The target was an anti-sigma factor antagonist from a Clostridiales bacterium.

Target sequence: MQKTTMRALCIALEGELDHHNTEAIRQQLDRAIARSRGNLILDFAQVTLMDSSGIGLLIGRYKKLKEKGMRLFVKNVNPYVDKLFRMSGLYSIIEKIS

Starting nanobody, numbered sequentially like the target rather than by an antibody scheme: QVQLVESGGGLVQVGGSLRLSCVVSGSAFNAFINGWYRQAPGKRREMVADIFITGEKYYAGSVKGRFTISRDNAKKTSYLQMNNVKPEDTGVYYCRLFSLTDYWGQGTQVTVSS

Predicted starting complex, target first:
Amino acid sequence: MQKTTMRALCIALEGELDHHNTEAIRQQLDRAIARSRGNLILDFAQVTLMDSSGIGLLIGRYKKLKEKGMRLFVKNVNPYVDKLFRMSGLYSIIEKIS
Amino acid sequence: QVQLVESGGGLVQVGGSLRLSCVVSGSAFNAFINGWYRQAPGKRREMVADIFITGEKYYAGSVKGRFTISRDNAKKTSYLQMNNVKPEDTGVYYCRLFSLTDYWGQGTQVTVSS
């Protein structure tokens, strides 16, 4: 198991993660991942709404991180978003942390 | 290679029904989510329906109760059953596959006429 002592990159997401909003967030995250030397933590505390496009955003970021040997974590996941993650099978590739 | 091919579009009268199909070629059909989107002229593409790997389904408010998403794993096909169609349902319908790679079909036109 890769032991990460490097500073993880933590990015707070806000608002609605839907088809209309995820493209801008995707570009922001892709730029950050390209420069990152550590794992990515996405903070969902301020996420108000999420649909399948938000799930797709996470899947795509997982793939990019995996190509660099890095992992994707999520925190502050409310019960609604948590249910979406479970229904999609997303926890097979990402990890919830506290 | 993964390709998504929509079919079943065409002209349908207000109040009528139409079934769209999305056939997935390649090994990616068992994705996290199979989705349907639509784009009306001059509007942004919007989500219509999703079916999750667990079999659970989600719909846009504007189509809830009228449209049904389903899938047949043996045929590698997802379906959108459109009932009681309205003029605002007119647009190009795209299937989307949420796999490790995000795939889109090329679209099929649905036109609702009075």

All structures described here, and all gains, losses and neutral effects, were computed rather than measured.

## Mutant 1: S99W

With the starting nanobody as parent, S99W was strongly disfavored by the calculation. S99, in CDR3, had only grazed target I59, and the mutant could not be placed reliably on the target. The bulky indole may have disturbed the loop, although the contacts did not establish a cause.

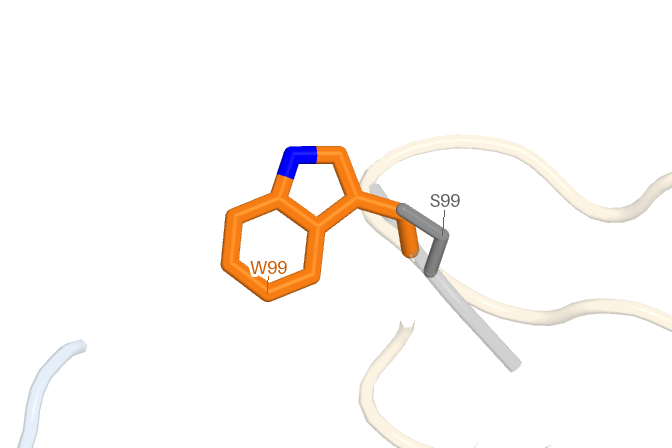
S99W, with no target residue near enough to draw; close-ups show old side chains in gray, new ones in orange and target residues in blue. Only one of the repeated predictions is pictured each time, with dashes for its possible hydrogen bonds; the text counts only contacts that most of the models share.

## Mutant 2: F29Y, F52Y, T54N, F98L

This combination was a better predicted binder and became the parent. In CDR3, F98 had rested against target S52, S53 and G56, whereas L98 met I55, G56 and I59, a more hydrophobic patch that plausibly suited leucine.

In CDR2, Y52 kept the contacts with target L84, M87 and S88. N54 still lay against target M87 and kept their backbone-to-backbone hydrogen bond, but lost threonine's additional bond to that backbone. Position 29, in CDR1, made no steady contact before or after.

Elsewhere, binder F32 gained target S88 and L90, and binder I53 gained a backbone hydrogen bond to target M87. Binder I33 lost target S88, and binder Y37 lost target H19 and S53. No single replacement could be credited.

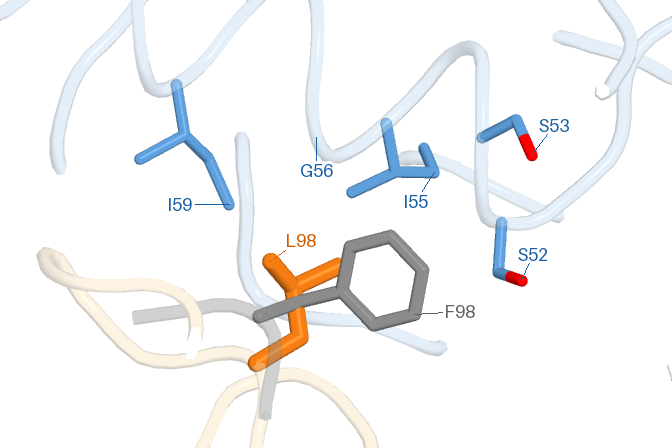
F98L beside target S52, S53, I55, G56 and I59.

## Mutant 3: I33R

I33R was predicted to be severely damaging. The CDR1 isoleucine had nestled against target S52 and I55, and arginine left no dependable binding mode. A long, charged side chain was probably ill suited to this partly nonpolar site.

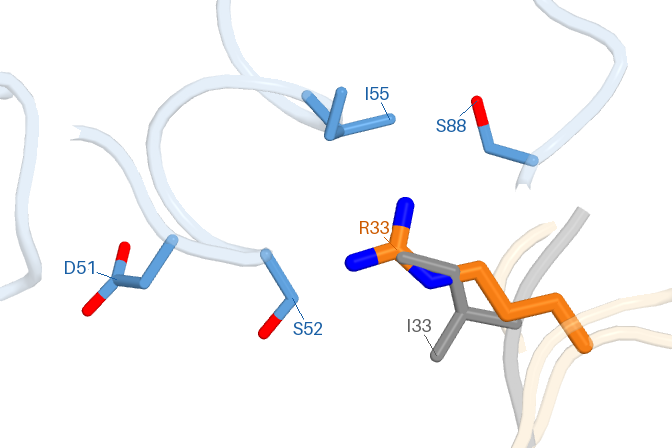
I33R superimposed on the parent's pose, near target D51, S52, I55 and S88.

## Mutant 4: L98Y

L98Y gave a much poorer predicted binder. Leucine had covered target I55, G56 and I59, while the mutant's position on the target was uncertain. Phenylalanine had been accommodated here in the starting nanobody, so the ring alone was an unlikely explanation; the added hydroxyl may have fitted badly.

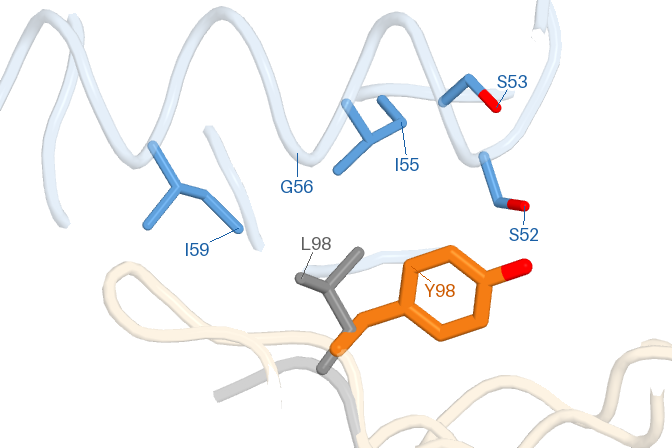
L98Y overlaid on the parent's pose, with target S52, S53, I55, G56 and I59.

## Mutant 5: R96K

The modelled interface deteriorated sharply with R96K. In CDR3, R96 had hydrogen-bonded to target S52, and lysine yielded no credible complex. Since the charge was preserved, arginine's reach or its flat guanidinium group probably mattered.

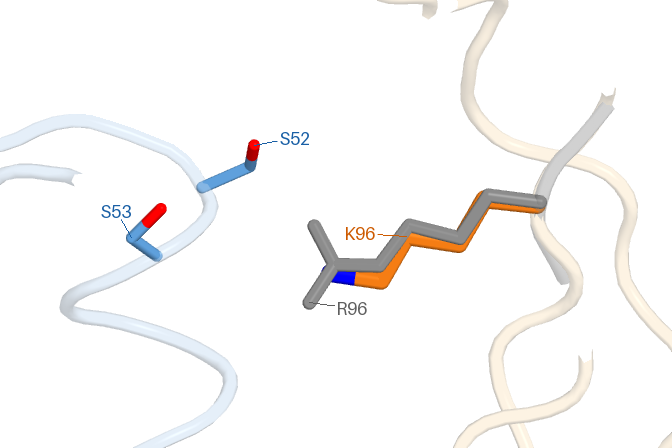
R96K on the parent's pose, near target S52 and S53.

## Mutant 6: D50Y

D50Y was expected to hurt badly. The CDR2 aspartate had also hydrogen-bonded to target S52, and the mutant found no convincing orientation. Exchanging a compact carboxylate for a large ring likely removed that bond and crowded the site.

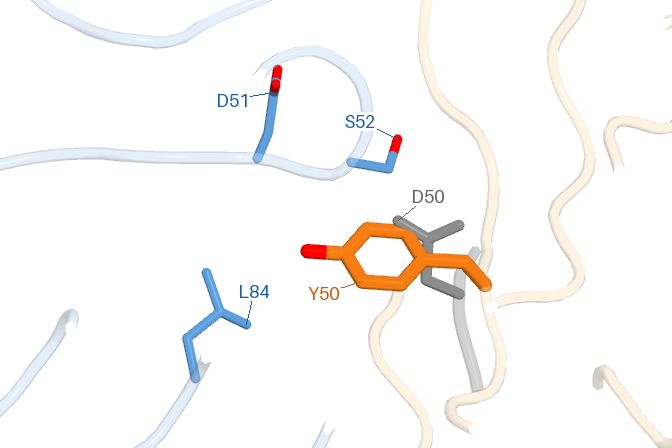
D50Y near target D51, S52 and L84.

## Mutant 7: F32Y

The calculation disfavored F32Y. In CDR1, F32 had lain against target I59, S88, G89, L90 and I93, but tyrosine retained only I59 and G89. Binder I53 also lost its backbone bond to target M87, although binder T101 gained a hydrogen bond to target K63. The hydroxyl may have prevented the ring from settling into this largely hydrophobic patch.

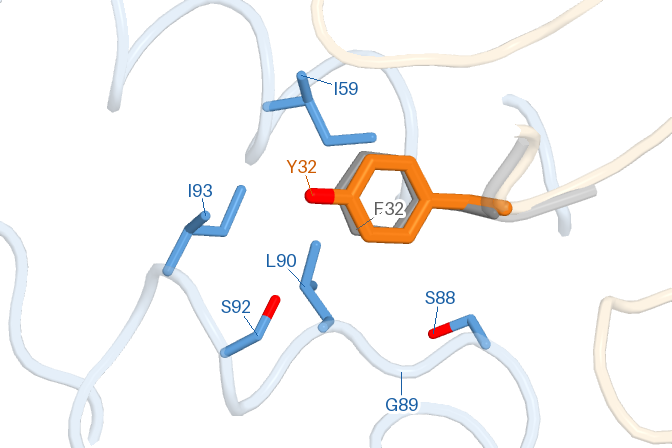
F32Y among target I59, S88, G89, L90, S92 and I93.

## Mutant 8: F32W, D50Y, Y52L, L100T

Together, these replacements were predicted to be highly damaging, and no reliable complex emerged. In the parent, L100 of CDR3 had leaned on target Y62, with its backbone hydrogen-bonded to target K63. The contacts of binder F32, D50 and Y52 were also at stake. D50Y had been damaging alone and could have sufficed, so the others could not be judged.

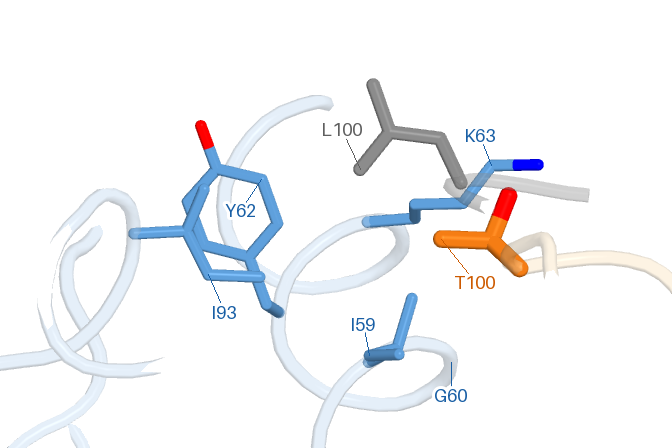
L100T laid onto the parent's pose, near target I59, Y62, K63 and I93.

## Mutant 9: E56I

E56I made a poorer predicted binder. The CDR2 glutamate had touched target M87 and formed a salt bridge with target K83; isoleucine kept only the M87 contact. As in mutant 7, the backbone bond from binder I53 to target M87 disappeared, and binder T101 bonded to target K63. Losing the charge pair was a plausible cause.

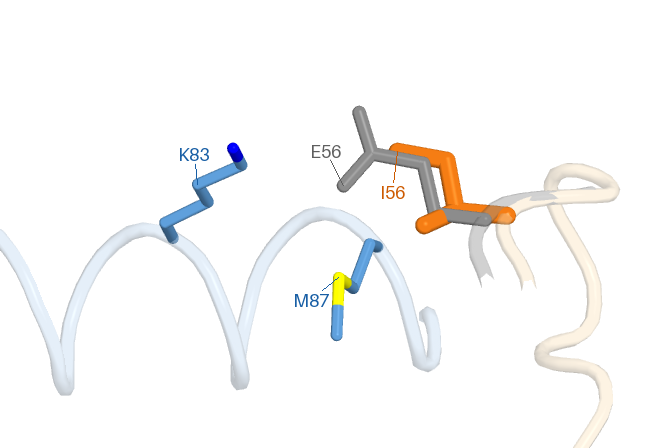
E56I beside target K83 and M87.

## Mutant 10: R96N

R96N was heavily disfavored by the calculation. Binder R96 had bonded to target S52, but asparagine gave no trustworthy placement. Its amide can donate hydrogen bonds, yet is neutral and has little reach. Taken with R96K, this suggested a need for arginine itself.

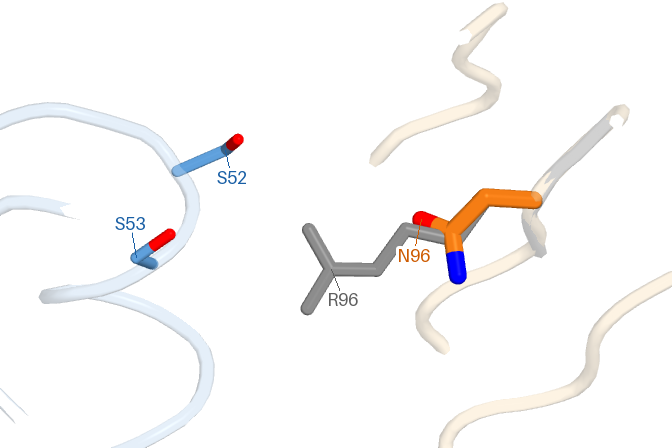
R96N on the parent's pose, with target S52 and S53.

## Mutant 11: I33V, Y52N, Y58S, L100D

The modelled interface deteriorated greatly with this set, leaving the docking unresolved. Binder I33 had met target S52 and I55, the CDR2 residues Y52 and Y58 had both contacted target L84 and M87, and binder L100 had met target Y62. Every replacement was smaller and most were more polar, so nonpolar packing probably suffered, but the individual effects were inseparable.

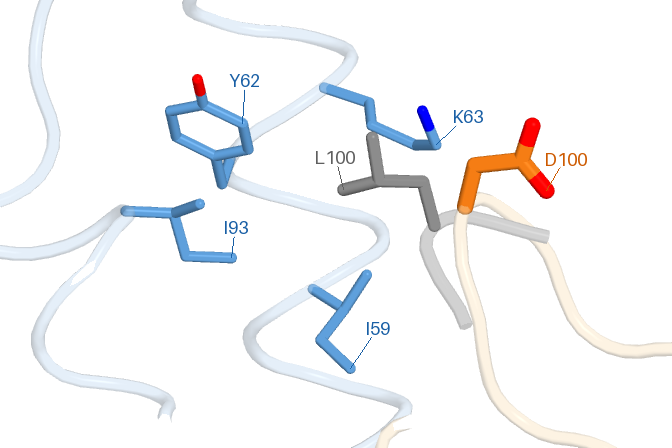
L100D near target I59, Y62, K63 and I93.

## Mutant 12: N54F

N54F was a far poorer predicted binder. Asparagine had sat against target M87, backbone bonded to backbone, whereas phenylalanine gave no secure arrangement. Threonine had also supported that bond, suggesting that this part of CDR2 preferred a small polar side chain.

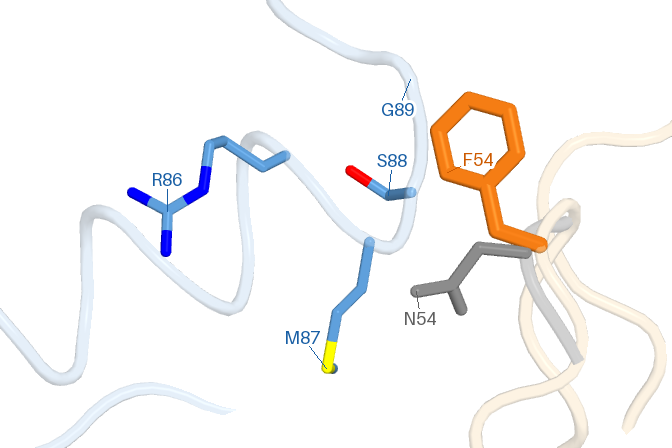
N54F overlaid on the parent's pose, near target R86, M87, S88 and G89.

## Mutant 13: F32L, D50S, Y52F, L98F

This mutant was expected to hurt binding greatly, and its complex could not be modelled with confidence. Binder F52 and F98 had both appeared in the starting nanobody. Suspicion therefore fell more on F32L, which removed the ring beside target I59 and L90, and D50S, which removed the carboxylate bonded to target S52. Neither was tested alone.

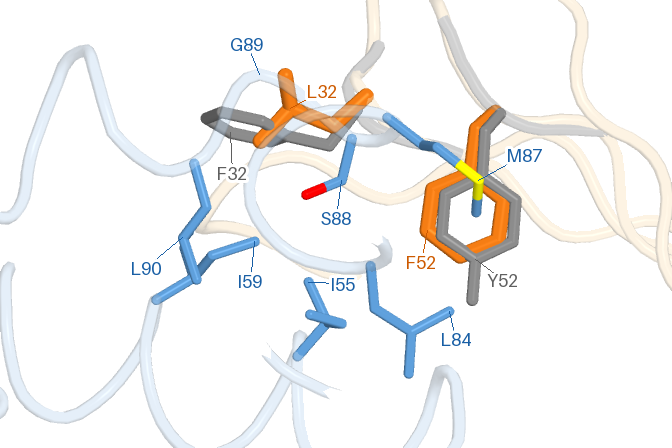
F32L and Y52F on the parent's pose, near target I55, I59, L84, M87, S88 and L90.

## Mutant 14: I33L, D50P, N54G, Y58E

The calculation strongly disfavored these replacements, which produced no well-defined complex. Proline could not reproduce the side-chain bond from binder D50 to target S52, and glycine may have loosened the loop where binder N54 met target M87. Glutamate put a charge where binder Y58 had met target L84 and M87, while leucine reshaped the side chain facing target I55. Any of these might have contributed.

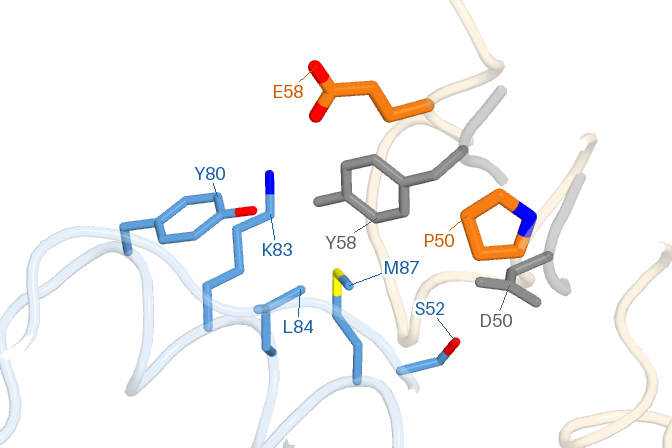
Y58E and D50P on the parent's pose, near target S52, Y80, K83, L84 and M87.

## Mutant 15: I53R

I53R was predicted to be advantageous and was carried into the new parent. Like isoleucine, the CDR2 arginine contacted target S88 and bonded through its backbone to target M87, an interaction that needs no particular side chain. Binder L100 gained target I93, while binder R96 lost its bond to target S52. These shifts did not clearly explain the gain.

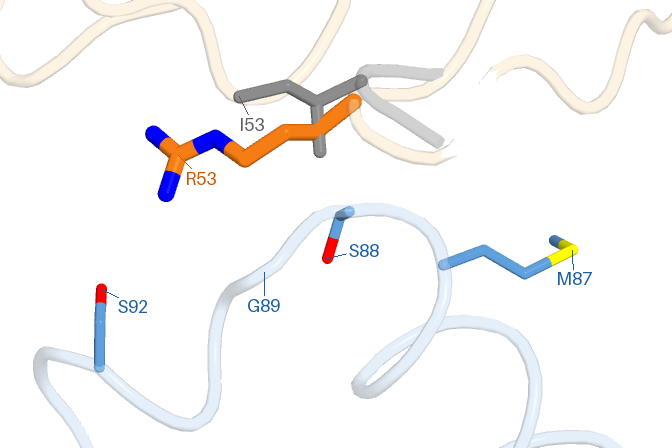
I53R near target M87, S88, G89 and S92.

## Mutant 16: Y58I

The modelled interface improved with Y58I, and the replacement was kept. In the new parent, binder Y58 had rested on target M87; isoleucine only brushed target L84 and M87. A smaller nonpolar residue may have suited this spot, but the lighter contact did not itself account for the improvement.

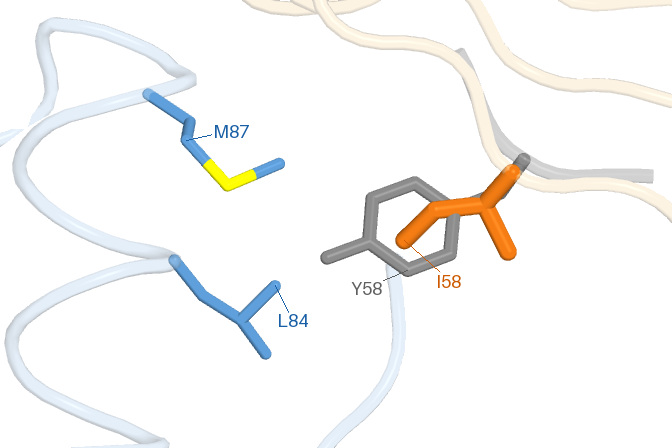
Y58I beside target L84 and M87.

## The resulting design

Mutant 16 was the best design overall and a far better predicted binder than the starting nanobody. It carried F29Y, F52Y, I53R, T54N, Y58I and F98L.

Final sequence: QVQLVESGGGLVQVGGSLRLSCVVSGSAYNAFINGWYRQAPGKRREMVADIYRNGEKIYAGSVKGRFTISRDNAKKTSYLQMNNVKPEDTGVYYCRLLSLTDYWGQGTQVTVSS

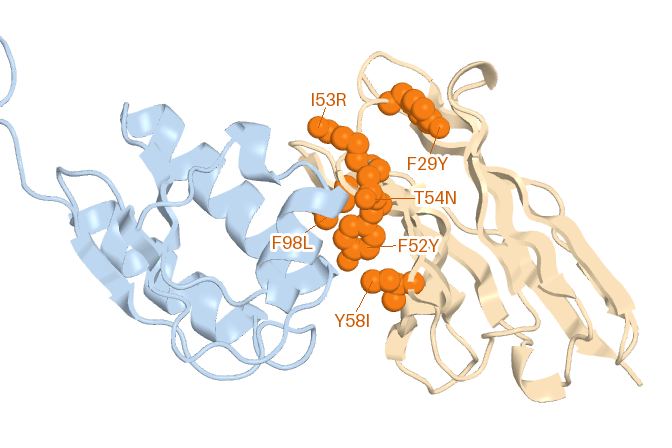
The final complex, with the target in pale blue, the binder in pale orange and side chains that differ from the start as orange spheres.

The predictions favored nonpolar side chains against the target's helices: binder F32 on I59, L90 and I93, binder I33 on I55, binder L98 on I55, G56 and I59, and binder L100 on Y62. Target S52 called for polar partners, and was hydrogen-bonded in the final model by binder Y37, D50 and R96. Target K63 bonded to binder T101 and the backbone of binder L100.

Around target M87, the calculations favored backbone pairing through binder positions 53 and 54, with arginine at 53 and a small polar residue at 54. The preferred neighbors were an aromatic ring at 52, isoleucine at 58 and glutamate at 56, although the latter's salt bridge to target K83 was absent from the final model.

The binder replacements to avoid, according to the predictions, were tyrosine at 32 or 98, arginine at 33, large rings at 50, 54 or 99, isoleucine at 56, and lysine or asparagine at 96.